# A minibinder against a bacterial YdhG-like domain-containing protein

The target was a YdhG-like domain-containing protein from bacteria.

Target sequence: MPDLHPIVKYPDESICKTIPGLQYAIKWGKAYYGLPKLGWIIEMVAYDVSMNVVFLGGADFDPPPPLGDTDRSRYIKLTTLEEAQGPEIRKWIKQAGRVPGWK

Starting binder: NPPGRPSRVDQILAQPYSPARIERNYKMALRLMRKAIDVGDAEDPHEMGLLMLRDLIASPKVSPARKAELRRERAELDAEYRRRRAQ

Predicted starting complex, target first:
């Protein structure tokens, strides 16, 4: 069983519990979470031993997630369950529910 | 999850990086970024292309030499978009 499973499962559950009414899609091999008014707000991409959580409006978060070089999106990379359970990702998930993503 | 239907977690973990998918995603990313450059103010297509190229660069299925090419091309397209938008 890949060690990555809990690292994907924990954020997925946290996103869905924190943000009601999400729409879900797989696009170009990546998972997208969206809201009717805000558009796509979170993207998740799994690799061999890590998973990125991309906040599509994350540049406007307070504070912004630490990774990313684009105008609007910021992300984090998770390699352990402890990172996935951290307080910072929970704060960013809350902000994702109220900051515009993209259409 | 219902029988015969994978969970969201299973779907995320099952996303293969086949050569055909890598090539389709690369071509789509370039098409989006070139369209954004041509329009001059198409932030969403430009951002989408940047993220799609980052995904390919991060993939363990893409060779280091190919990653280096993708990084150069991504940076060049981003710079061109920013120049076009500033005008």
């Amino acid at each position: 069983m890949p060690d990555l499973h809990p690292i994907v499962k924990y954020p997925d559950e946290s996103i869905c519990k924190t943000i009601p009414g999400l729409q879900y899609a797989i696009k170009w091999g990546k998972a997208y979470y969206g809201l009717p008014k805000l558009g796509w707000i979170i993207e998740m991409v799994a690799y061999d031993v890590s998973m990125n959580v991309v906040f599509l409006g994350g540049a406007d978060f307070d504070p912004p997630p630490p990774l990313g070089d684009t105008d609007r999106s910021r992300y984090i990379k998770l390699t352990t369950l402890e990172e996935a359970q951290g307080p910072e990702i929970r704060k960013w998930i809350k902000q994702a529910g109220r900051v515009p993503g993209w259409k | 999850n219902p029988p015969g239907r994978p969970s969201r977690v299973d779907q995320i973990l099952a996303q293969p990086y086949s050569p055909a998918r890598i090539e389709r995603n690369y071509k789509m990313a370039l098409r989006l970024m070139r369209k954004a450059i041509d329009v001059g103010d198409a932030e969403d297509p430009h951002e989408m292309g940047l993220l799609m190229l980052r995904d390919l660069i991060a993939s363990p299925k893409v060779s280091p030499a190919r990653k280096a090419e993708l990084r150069r091309e991504r940076a060049e397209l981003d710079a061109e978009y920013r120049r076009r938008r500033a005008q």

All structures and outcomes were computed, with nothing measured in a lab.

## The loop after helix 3, and helix 2

The first design carried S59A, at a loop serine that grazed the target's Tyr47. It performed about like the start in silico. Alanine rested against the same ring without evident benefit, and the starting binder remained the working design.

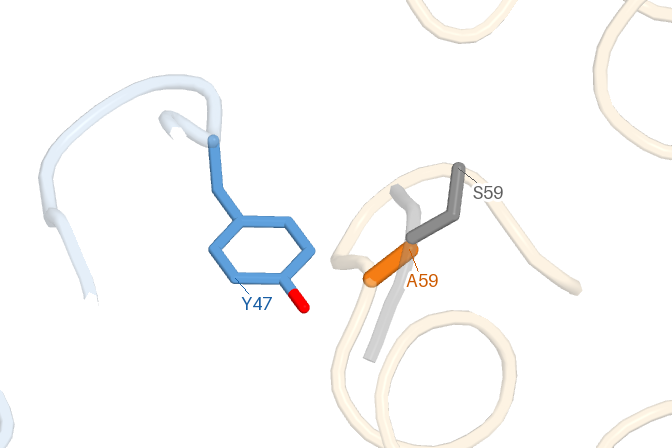
S59A beside the target's Tyr47, with the old side chain gray, the new one orange and target residues blue. Each close-up shows one of several predicted models, with close polar atoms joined by dashes; the text follows the consensus of the predictions, so the two can differ.

N25V replaced a helix 2 asparagine that lay against the target's Trp28 and hydrogen-bonded to its backbone. This design underperformed the working design. Valine only brushed Trp28, and its side chain cannot hydrogen-bond, which probably explains the loss.

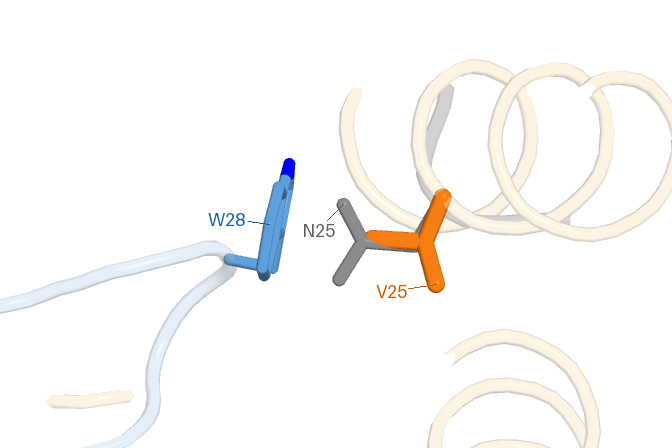
N25V beside the target's Trp28.

## Around the target's Gly29 and Asp71 loops

R21Y/E47S/R82L altered three helices. The binder's Arg21 had touched target Gly29, and its Arg82 had formed a salt bridge with target Asp71. Its Glu47 had hydrogen-bonded to the target's Thr70 and the backbone of Asp71 and Arg72. The combination underperformed badly, and the binder could not be placed reliably on the target. Losing the polar contacts to the Asp71 loop is a plausible cause, though no single replacement can be blamed.

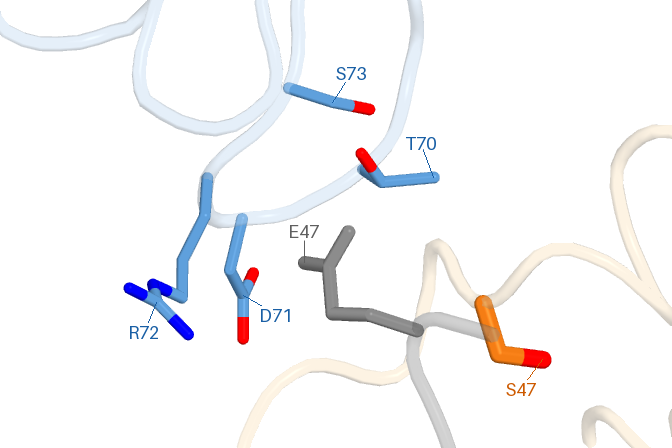
E47S, overlaid on the earlier design's pose, with target Thr70, Asp71, Arg72 and Ser73.

In Q15F, a loop glutamine lying against the target's Ile26 and Gly29 became aromatic. The design was level with the working design. Phenylalanine kept the same partners, so a larger nonpolar face apparently added little here.

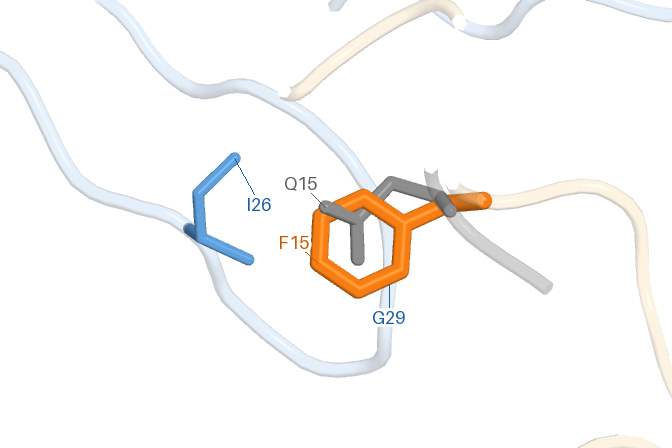
Q15F with target Ile26 and Gly29.

R82A on its own removed the helix 4 arginine that paired with target Asp71. It underperformed. Alanine made no lasting contact with the target, suggesting that a positive charge reaching this acidic loop is useful.

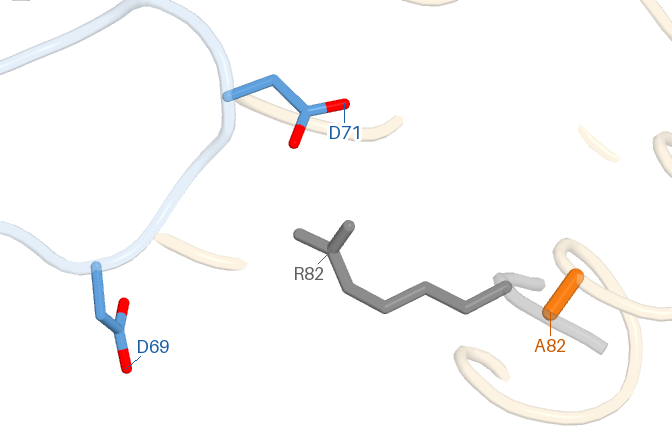
R82A near target Asp69 and Asp71.

## Helix 3 and its neighbours

The binder's Glu43 leaned on target Arg72 while sitting near the like charge of target Asp71. Replacing it, in E43L, made no appreciable difference. Leucine touched both residues, and any relief from repulsion may have been offset by weaker attraction to the arginine.

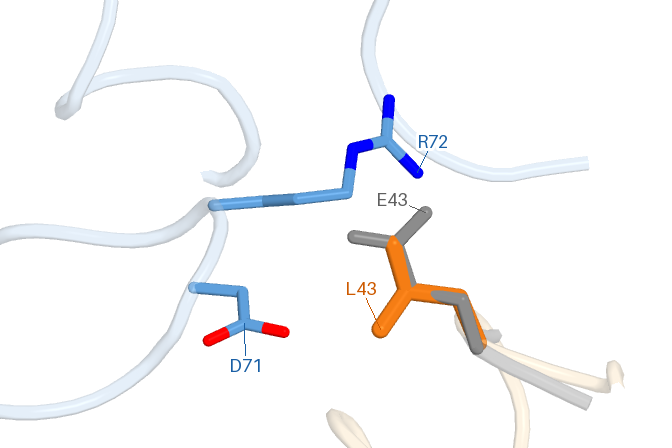
E43L with target Asp71 and Arg72.

D44E lengthened an aspartate that formed a salt bridge with target Arg72 and contacted target Trp102. The result underperformed the working design. Glutamate lost the bridge and only skimmed the target's Arg72, Trp102 and Lys103. Salt bridges gained elsewhere did not compensate, so this site seems to depend on side-chain length as well as charge.

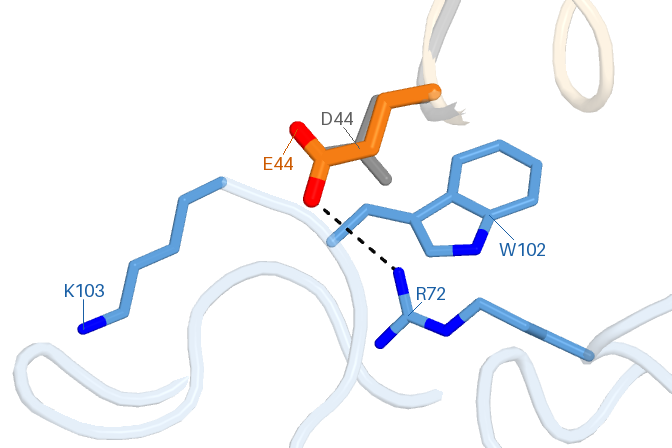
D44E with target Arg72, Trp102 and Lys103.

M48L changed a methionine nestled against the target's Trp28 and Trp102. Performance held steady. Leucine reached both rings, and either nonpolar side chain appears to serve.

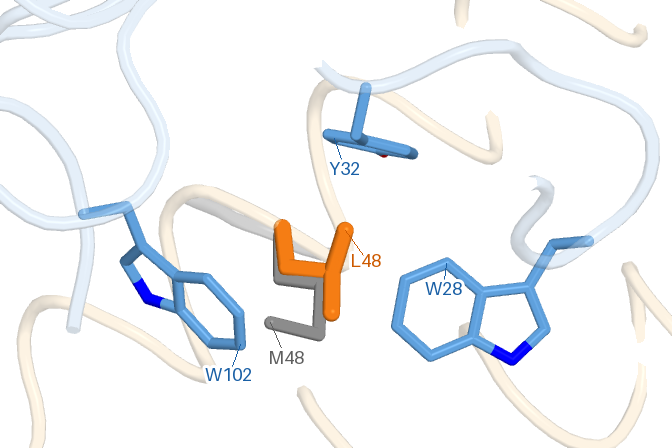
M48L among target Trp28, Tyr32 and Trp102.

Next came R21L/L51N/A58V. The binder's Arg21 had contacted target Gly29, its Leu51 had lain against target Thr70, Ser73 and Trp102, and its Ala58 had met target Tyr47. This design outperformed the start in silico and became the working design. Leucine now met target Trp28, asparagine hydrogen-bonded to target Ser73, and valine stayed on Tyr47. The binder's Asp55 also gained a salt bridge with target Lys30. Better nonpolar cover of the aromatic rings or the new polar contacts could have helped, but the three replacements were not tested separately.

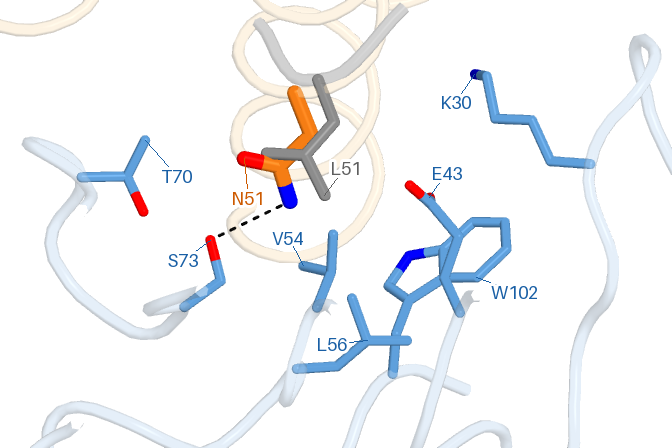
L51N with surrounding target residues, including Thr70, Ser73 and Trp102.

On that background, E43D/D55W/R82K changed the glutamate beside target Arg72, the arginine paired with target Asp71, and the binder's Asp55. That aspartate bridged to target Lys30, shared a backbone hydrogen bond with target Tyr47, and lay near the target's own Glu43. The design came out about even and was not kept. The shorter acid at position 43 scarcely reached Arg72, tryptophan spread over target Lys30, Val45 and Tyr47, and lysine preserved the bridge to Asp71. Gains and losses may have cancelled.

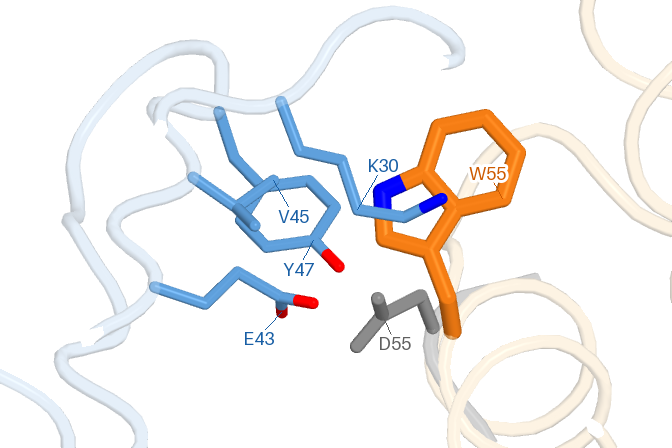
D55W with target Lys30, Glu43, Val45 and Tyr47.

## Helix 1 and the flanks of the interface

Q11L replaced a helix 1 glutamine resting on target Ile26. It matched the working design. Leucine kept that contact, which apparently did not require an amide.

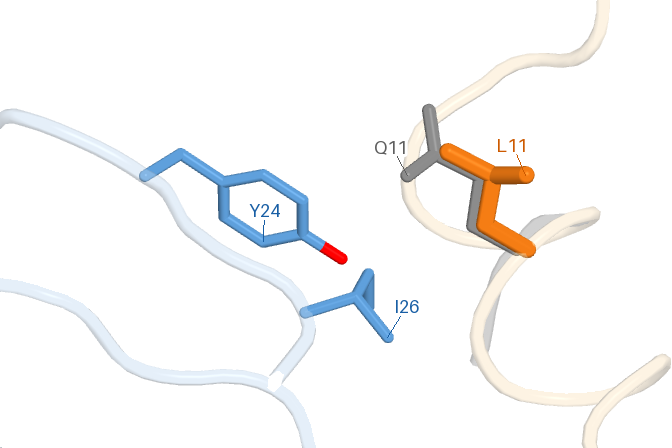
Q11L with target Tyr24 and Ile26.

E43F returned to the binder glutamate that touched target Arg72 close to target Asp71. This design underperformed. Phenylalanine still met Arg72, but contacts elsewhere with the target's Tyr24, Lys30 and Tyr47 were lost. Since leucine had been tolerated on the earlier background, the bulky ring is a likelier cause than the missing charge.

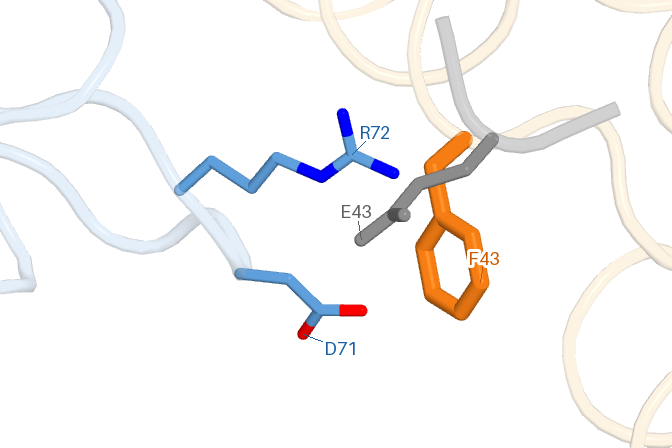
E43F with target Asp71 and Arg72.

S59W enlarged the loop serine, which in the working design sat against target Tyr47. The outcome was essentially unchanged. Tryptophan touched the same tyrosine, as alanine had, suggesting that size matters little at this position.

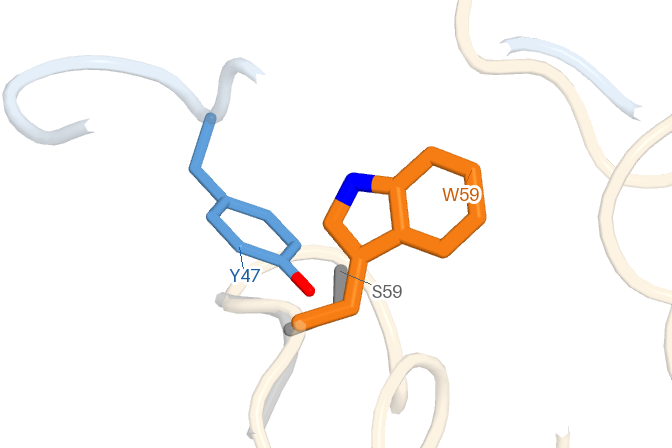
S59W beside target Tyr47.

L13A trimmed a leucine that covered the target's helical residues Leu4, His5 and Val8. It neither outperformed nor underperformed the working design. Alanine made only glancing contact with them, so the leucine's packing seems to have been dispensable.

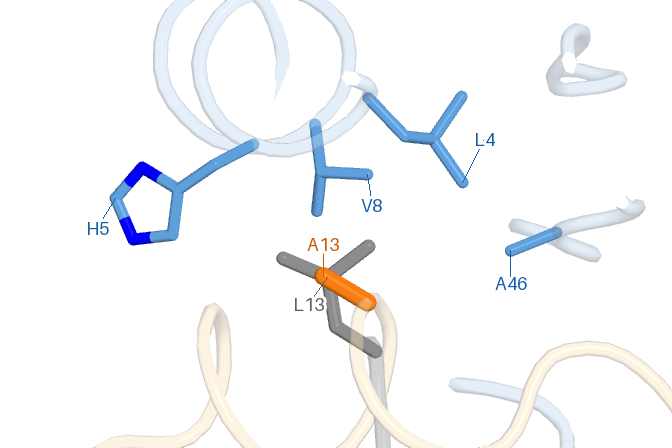
L13A with target Leu4, His5, Val8 and Ala46.

## The face of helix 3 and the loop after helix 1

Q11S/E47Q/D55F replaced the glutamine on target Ile26, the glutamate hydrogen-bonded to the target's Thr70–Arg72 stretch, and the aspartate paired with target Lys30. It underperformed by a wide margin. Serine still touched Ile26, and phenylalanine traded the salt bridge for packing against target Lys30, Val45 and Tyr47. The new Gln47 kept the hydrogen bond to the target's Asp71 backbone but lost those to Thr70 and Arg72.

Other replacements at binder positions 11 and 55 had been tolerated, whereas both designs that altered Glu47 fared very poorly. That points to E47Q, although it was never isolated. A carboxylate accepts hydrogen bonds through both oxygens, and an amide turns one of those sites into a donor.

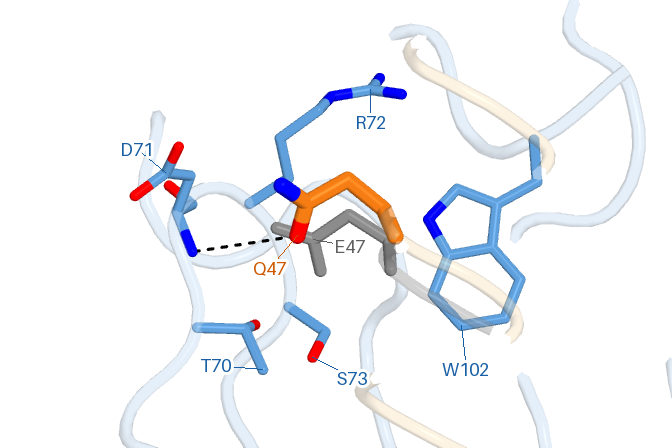
E47Q with target Thr70, Asp71, Arg72, Ser73 and Trp102.

Q15R put a positive charge in place of the loop glutamine, then touching target Gly29. The design ran level with the working design. Arginine reached target Ala46 instead and hydrogen-bonded to its backbone, perhaps exchanging one modest contact for another.

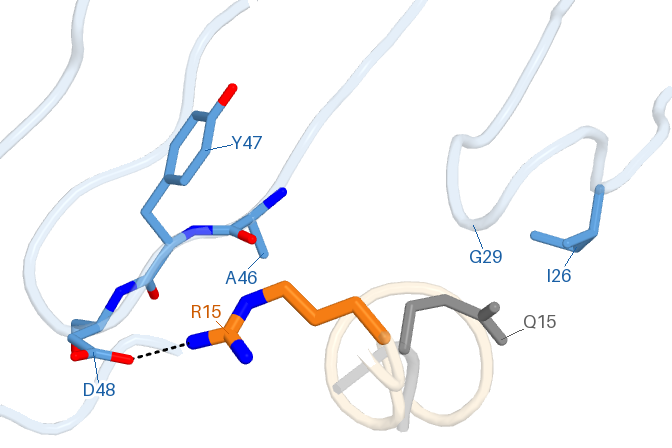
Q15R with target residues including Ile26, Gly29 and Ala46.

In the same loop, Y17M replaced a tyrosine that had no consistent contact with the target. It outperformed the working design in silico and was carried forward. Methionine only grazed target Val45, while the binder's Asn25 gained a hydrogen bond to target Lys30 and lost its packing against target Trp28. These small shifts do not clearly explain the gain.

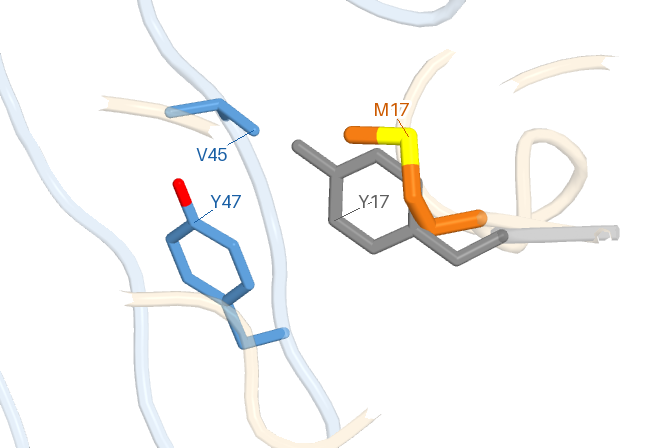
Y17M near target Val45 and Tyr47.

N51W enlarged the helix 3 asparagine, which by then rested against target Trp102. This design greatly underperformed the working design. The new ring contacted the target's Val54, Gly68, Thr70, Ser73, Tyr75 and Trp102, and contacts shifted as far away as binder helix 1. Leucine and asparagine had both been accommodated, so tryptophan was probably too large to fit without disturbing the rest of the interface.

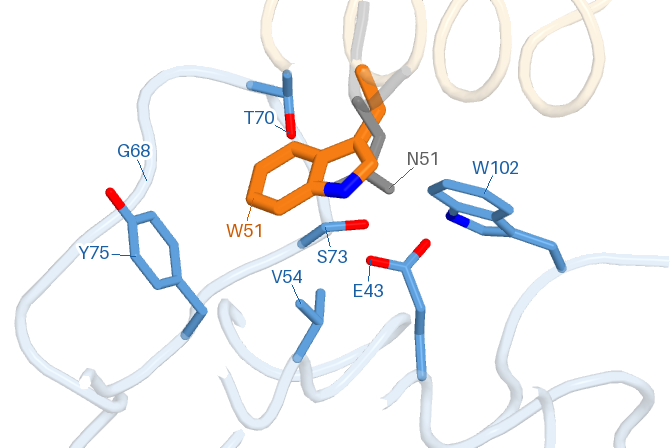
N51W with target residues including Val54, Thr70, Ser73, Tyr75 and Trp102.

## The whole interface

The best design carried Y17M/R21L/L51N/A58V. It far outperformed the start in silico, and its interface was predicted with confidence.

Final binder: NPPGRPSRVDQILAQPMSPALIERNYKMALRLMRKAIDVGDAEDPHEMGLNMLRDLIVSPKVSPARKAELRRERAELDAEYRRRRAQ

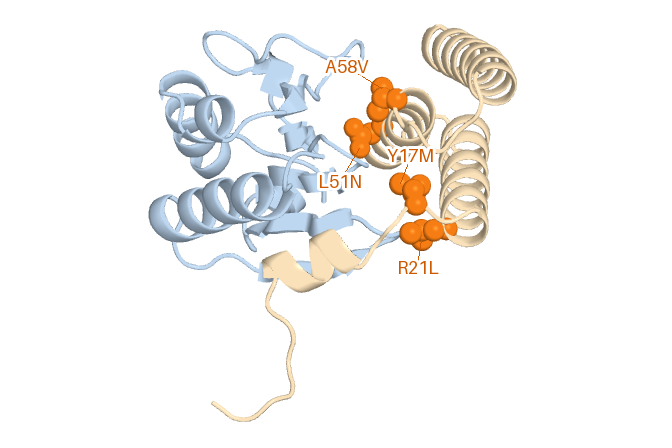
The final complex, with the target pale blue, the binder pale orange and side chains that differ from the start as orange spheres.

The predictions favor a binder that holds the target's Asp69–Ser73 loop through well-placed polar groups. That means aspartate at binder position 44 for target Arg72, a positive side chain at 82 for target Asp71, and probably glutamate at 47 for target Thr70 and the adjoining backbone. Around the target's Trp28 and Trp102, they favor a hydrogen-bonding asparagine at binder position 25 and a nonpolar methionine or leucine at 48. The binder's Leu21, Asn51 and Val58 were favored as a set, and Met17 was favored over tyrosine for reasons that remain unclear.

Binder positions 11, 13, 15 and 59 tolerated the single replacements tried. The predictions argue against a bulky ring at 43 or 51, a longer acid at 44, valine at 25 and loss of the charge at 82, and, less directly, against replacing Glu47.